A lone tyrosine, set in a loop, is the only aromatic residue of this binding site on a STAS domain-containing protein from Pseudomonas. The rest of the site is largely helical and mixes aliphatic side chains with polar and charged ones.

Target sequence: MSEIHSREEAGRFIAAVQGELNIYSAAQLKDELLAVLGGHQQLDIDLGGVEDFDSSGVQILLMLKREAQRQGRSLTFTQHAPSVREVLDLLNLVAELGDPLVIPLDAAGDRP

Starting antibody Fv: VH: QVQLQQSGAELVKPGASVKLSCKASGYDFTYYFMNWVRQRPEQGLEWIGWILPYTGVAQYNEKFKGKATLTTDTSSSTAYMQLSRLTSEDSAVYFCARQEFLLYLSYWGQGTLVTVSA VL: DIVMTQSPATLSVTPGDRVSLSCRASQSIRINLHWYQQKSHESPRLLIKYASTLASGIPSRFSGSGSGSDFTLSINSVEPEDVGVYYCQNMGLLTSTFGAGTKLELK

All structures here are predictions, and every effect on binding is judged from the computed interface, with nothing measured. Residues are numbered sequentially along each chain, not by an antibody scheme. Each mutant is built on and compared with the parent, meaning the best design so far.

The model says heavy-chain Tyr54Arg strengthens the interface with the target. In CDR-H2, the tyrosine lies against target Leu93 and Glu96 and hydrogen-bonds to the glutamate. Arginine gives up the leucine contact but forms a salt bridge with Glu96, and that charge pairing probably explains the gain. The swap is carried forward.

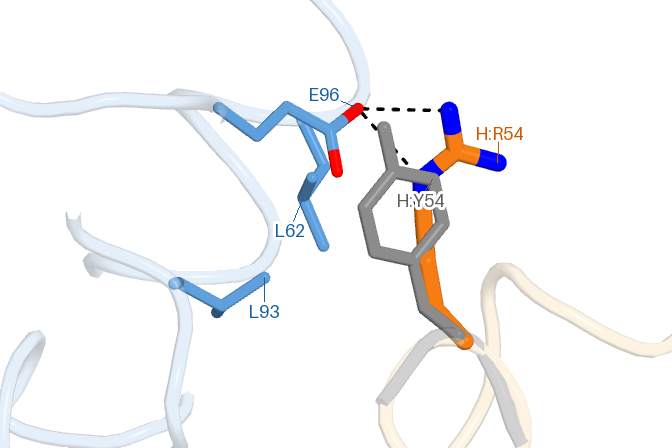
Heavy-chain Tyr54Arg near target Leu62, Leu93 and Glu96, with the old side chain in gray, the new one in orange and target residues in blue. These views use one predicted model apiece and draw its polar contacts as dashes; the text follows the consensus of the predictions, so the two can differ.

Modeling suggests that with heavy-chain Thr55Asn the binder loses affinity. This CDR-H2 threonine hydrogen-bonds to the backbone of target Leu91 and rests against Asn92 and Leu93. The mutant yields no reliable pose, so its contacts cannot be read. Asparagine carries its polar atoms farther out and may fit that backbone poorly. Threonine stays.

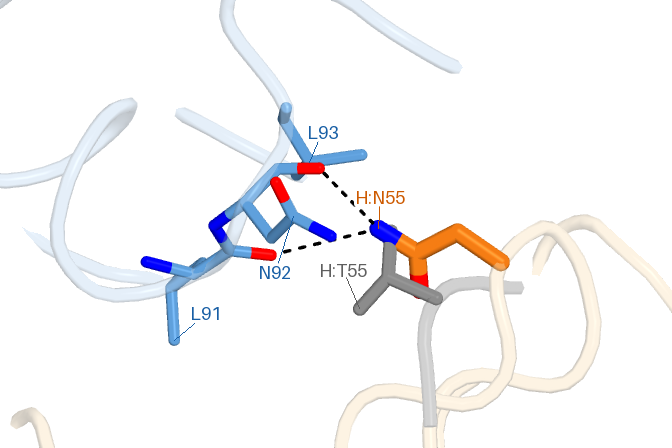
Heavy-chain Thr55Asn beside target Leu91, Asn92 and Leu93.

The heavy-chain Tyr31Trp/Arg54Gln mutant is predicted to bind far less tightly than the parent. Tyr31 of CDR-H1 ordinarily leans on target Leu62 and Arg66, while heavy-chain Arg54 pairs with target Glu96. The model cannot place the mutant with confidence. Glutamine lacks the charge for a salt bridge and tryptophan adds bulk, but their effects cannot be separated. Neither is kept.

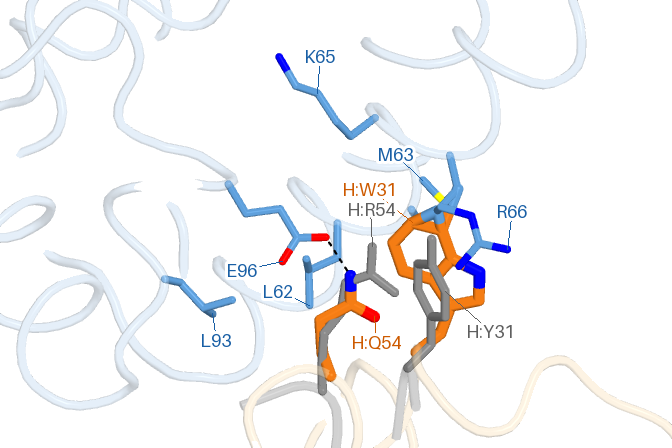
Heavy-chain Tyr31Trp/Arg54Gln with target residues including Leu62, Arg66 and Glu96.

Heavy-chain Phe101Glu, placed in the parent, shifts predicted binding unfavorably. The CDR-H3 phenylalanine contacts target Lys30, Gln59 and Ile60 and makes a backbone hydrogen bond with Ser56. No trustworthy pose emerges for glutamate. Even with a lysine nearby, a carboxylate is probably a poor substitute for a ring lying against these helices, and the swap is dropped.

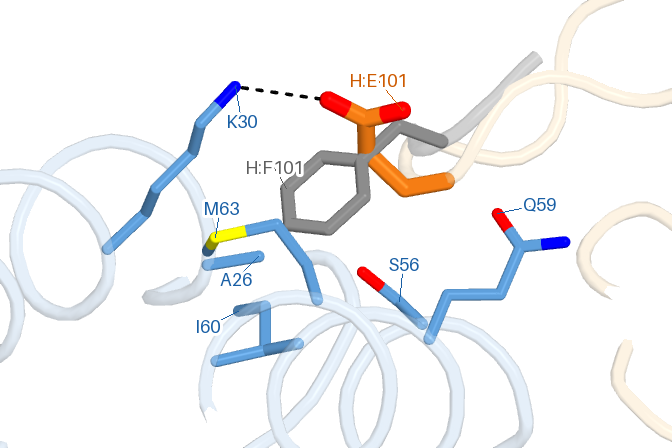
Heavy-chain Phe101Glu among target Lys30, Ser56, Gln59, Ile60 and Met63.

According to the model, light-chain Leu93Phe greatly strengthens the interface. The CDR-L3 leucine touches target Asp54, Ser55 and Val87. Phenylalanine keeps those contacts and also reaches target Leu90 and Leu91, so the larger ring appears to cover a hydrophobic patch that leucine only partly spans. This mutant becomes the parent.

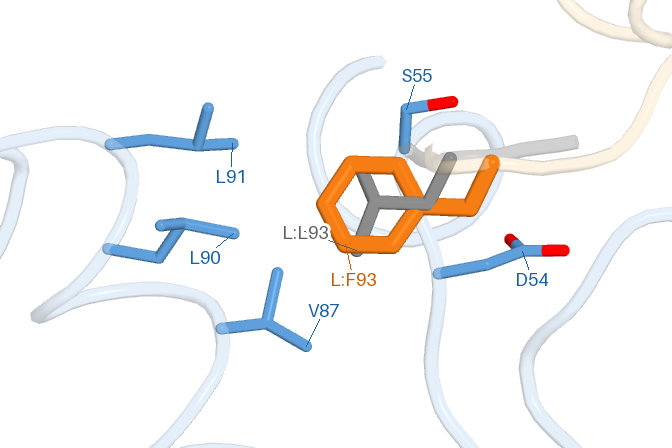
Light-chain Leu93Phe with target Asp54, Ser55, Val87, Leu90 and Leu91.

With light-chain Phe93Gly, modeling suggests a large loss of affinity. All of the ring's packing disappears, leaving only a backbone hydrogen bond to target Ser55. Glycine presumably leaves the hydrophobic patch uncovered and may loosen the loop as well. The parent keeps phenylalanine.

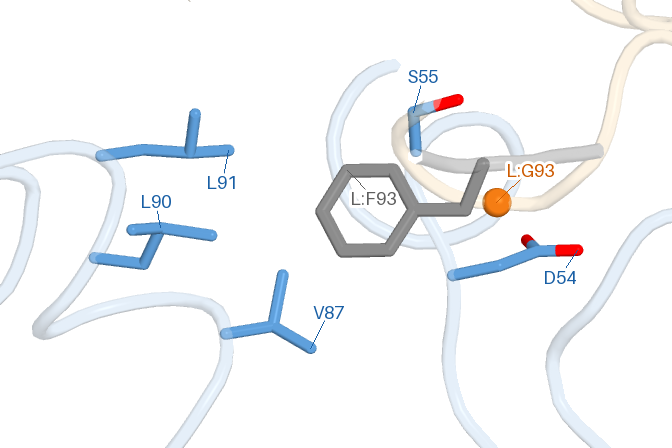
Light-chain Phe93Gly with target Asp54, Ser55, Val87, Leu90 and Leu91.

The complex with the heavy-chain Arg54Tyr/Val57Lys mutant is computed to be much weaker than the parent's. The restored tyrosine touches target Leu62, Leu93, Glu96 and Pro112, but offers Glu96 a hydrogen bond in place of the salt bridge. Farther along CDR-H2, valine contacts target Leu91 and Asn92, whereas lysine lies on Leu90 and Leu91. Losing the ion pair and setting a charge beside leucines could both contribute. Both swaps are discarded.

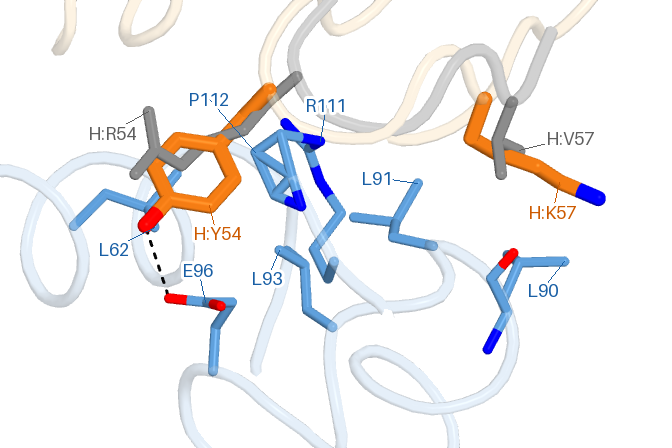
Heavy-chain Arg54Tyr/Val57Lys near target Leu62, Leu90, Leu91, Leu93, Glu96 and Pro112.

Putting heavy-chain Glu100Thr into the parent shifts modeled binding sharply for the worse. The CDR-H3 glutamate only grazes target Gln59, and threonine gains a backbone hydrogen bond to it, so the local contacts do not explain the result. Among several changes elsewhere, light-chain Phe93 loses its hold on target Leu90 and Leu91, which suggests an indirect effect on how the antibody sits. Glutamate is retained.

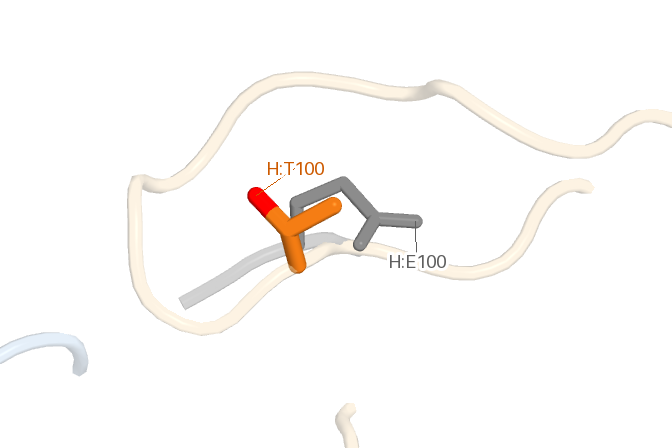
Heavy-chain Glu100Thr, with no target residue near enough to be drawn.

The model has light-chain Arg30Trp greatly weakening the interface. This CDR-L1 arginine lies against target Tyr24, the site's lone aromatic, and forms a salt bridge with Glu20. Tryptophan keeps the tyrosine contact but cannot pair with the acid. The lost charge is a plausible cause, as is the bulk of the indole. Arginine stays.

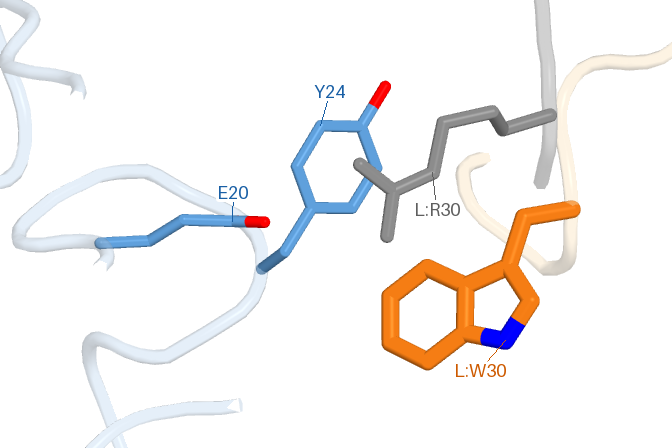
Light-chain Arg30Trp beside target Glu20 and Tyr24.

Modeling suggests that with heavy-chain Phe101Tyr the binder gains affinity. In the current parent, phenylalanine contacts target Gln59 and Met63. Tyrosine keeps these and the backbone hydrogen bond with Ser56, while extending to Ala26, Ala27, Lys30 and Ile60. A ring with a polar tip seems to suit this partly polar surface. The swap is adopted even though light-chain Arg30 loses its salt bridge to target Glu20, so that bridge looks dispensable here.

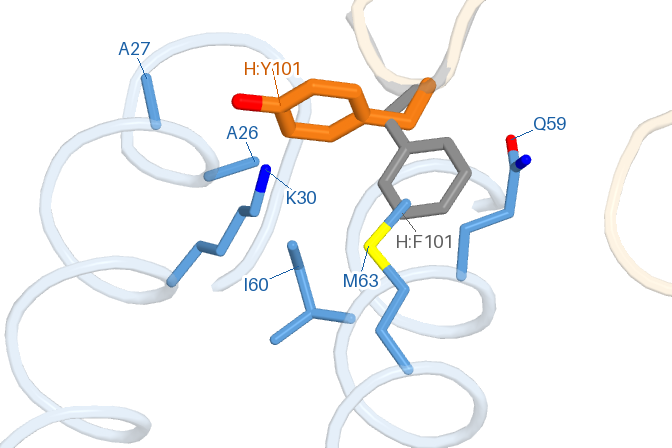
Heavy-chain Phe101Tyr among target Ala26, Ala27, Lys30, Gln59, Ile60 and Met63.

The heavy-chain Tyr32Asp/light-chain Phe93Leu mutant is expected to bind far less tightly than the parent. The CDR-H1 tyrosine just brushes target Gln59 and Met63, and aspartate makes a hydrogen bond to Gln59. The light-chain leucine, however, holds only target Asp54 and Ser55, letting go of Val87, Leu90 and Leu91. That retreat is a likely cost, though this pair does not isolate it. Neither swap goes forward.

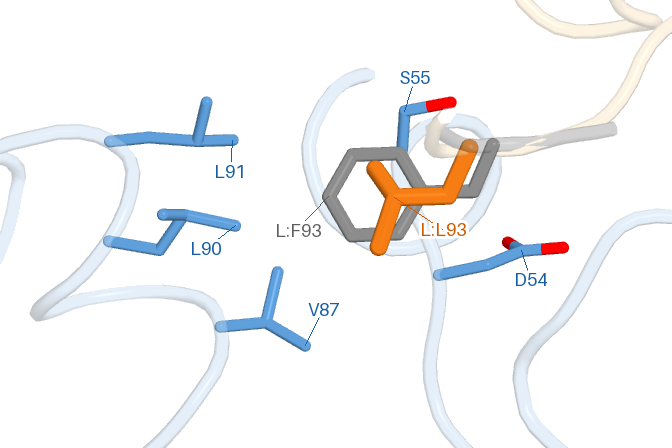
Light-chain Phe93Leu, one swap of the pair, with target Asp54, Ser55, Val87, Leu90 and Leu91.

Heavy-chain Tyr32Trp, placed in the parent, leaves predicted binding about where it was. Tryptophan settles against target Met63, which tyrosine hardly reaches. Meanwhile heavy-chain Arg54 and Leu102 lose contact with target Leu62 and Ala27, respectively, perhaps offsetting the new packing. The parent is unchanged.

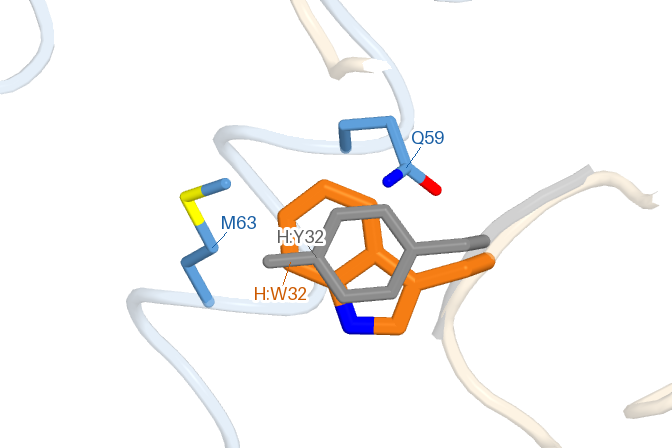
Heavy-chain Tyr32Trp near target Gln59 and Met63.

The model says light-chain Phe93Leu, this time alone, greatly weakens the interface. Leucine contacts target Ser55, Val87 and Leu90 but misses Asp54 and Leu91, which phenylalanine also covers. Gains elsewhere, including the return of the salt bridge from light-chain Arg30 to target Glu20, do not compensate. Hydrophobic character is apparently insufficient without the ring's reach, and phenylalanine remains.

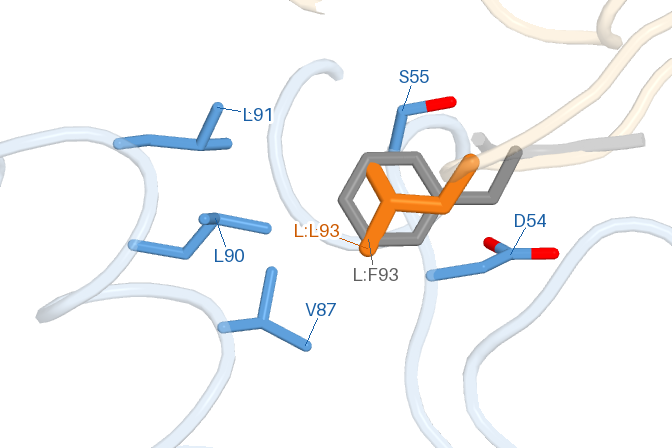
Light-chain Phe93Leu with target Asp54, Ser55, Val87, Leu90 and Leu91.

With heavy-chain Tyr31Leu/light-chain Phe93Val, modeled affinity falls steeply. The heavy-chain leucine preserves the tyrosine's contacts with target Leu62 and Arg66 and its backbone hydrogen bond with Gln59. The light-chain valine retains only target Asp54. Given the other small residues tried there, valine is the likelier cause, but Tyr31Leu is not shown to be harmless. Both are set aside.

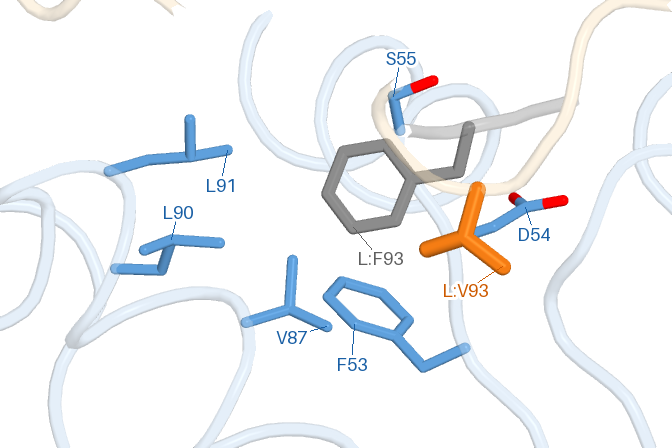
Light-chain Phe93Val with target Phe53, Asp54, Ser55, Val87, Leu90 and Leu91.

The heavy-chain Val57Trp mutant is predicted to bind much less tightly than the parent. Valine sits against target Leu91, and the tryptophan mutant has no dependable pose to compare with it. The indole may simply be too large for this part of CDR-H2. Valine is kept.

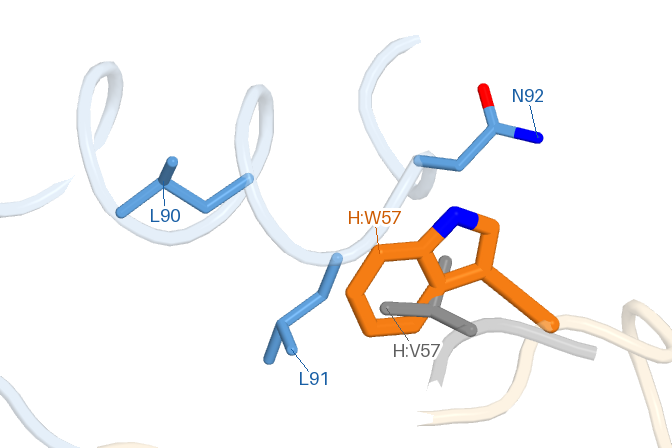
Heavy-chain Val57Trp beside target Leu90, Leu91 and Asn92.

Heavy-chain Tyr32Trp/Leu103Asn, introduced into the parent, shifts computed binding favorably. Tryptophan here only skims target Gln59, Met63 and Arg66, remaining as peripheral as the tyrosine. In CDR-H3, leucine contacts target Ile23 and Ser56, while asparagine keeps Ile23 and hydrogen-bonds to Ser55. Because Tyr32Trp alone is about neutral in this same parent, the gain probably comes from giving the serine a polar partner, although the swaps could cooperate. Both are carried forward.

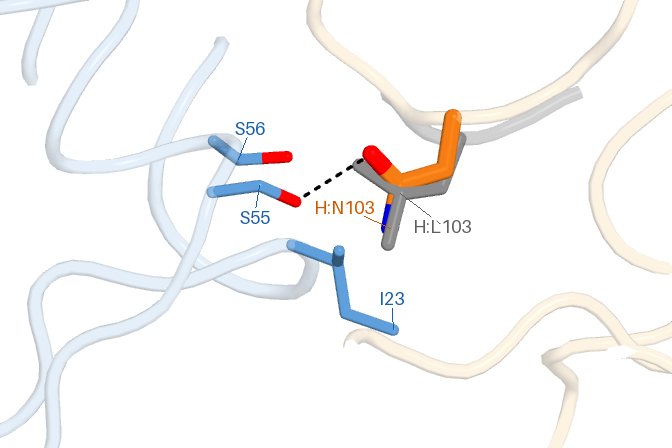
Heavy-chain Leu103Asn with target Ile23, Ser55 and Ser56.

That mutant is the best design overall, combining heavy-chain Tyr32Trp/Tyr54Arg/Phe101Tyr/Leu103Asn with light-chain Leu93Phe. It is predicted to bind far better than the starting antibody, and its interface is modeled with confidence.

Final sequence: VH: QVQLQQSGAELVKPGASVKLSCKASGYDFTYWFMNWVRQRPEQGLEWIGWILPRTGVAQYNEKFKGKATLTTDTSSSTAYMQLSRLTSEDSAVYFCARQEYLNYLSYWGQGTLVTVSA VL: DIVMTQSPATLSVTPGDRVSLSCRASQSIRINLHWYQQKSHESPRLLIKYASTLASGIPSRFSGSGSGSDFTLSINSVEPEDVGVYYCQNMGFLTSTFGAGTKLELK

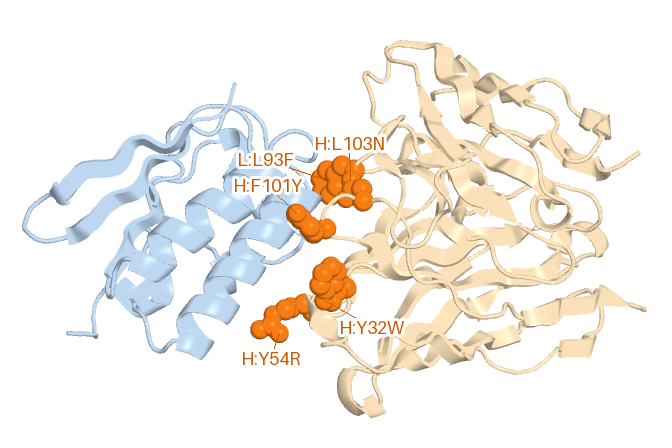
The whole final complex, with the target in pale blue, the binder in pale orange and side chains that differ from the start as orange spheres.

The predictions most clearly favor a large aromatic side chain at light-chain 93, where phenylalanine spans target Val87, Leu90 and Leu91. They also favor heavy-chain Tyr101 between the helices bearing target Lys30 and Gln59, a positive charge at heavy-chain 54 opposite target Glu96, and probably a small hydrogen-bonding residue at heavy-chain 103 beside target Ser55.

Around these positions, heavy-chain Phe33, Trp50 and Val57 gather on target Leu91, whose backbone takes a hydrogen bond from heavy-chain Thr55. Heavy-chain Asp28 and Tyr31 engage target Arg66, and heavy-chain 32 accepts either tyrosine or tryptophan.

The models argue against shrinking light-chain 93, placing an acid at heavy-chain 101, putting asparagine at heavy-chain 55, and introducing tryptophan at heavy-chain 57 or light-chain 30. They also favor keeping heavy-chain Glu100, which seems to matter despite scarcely meeting the target.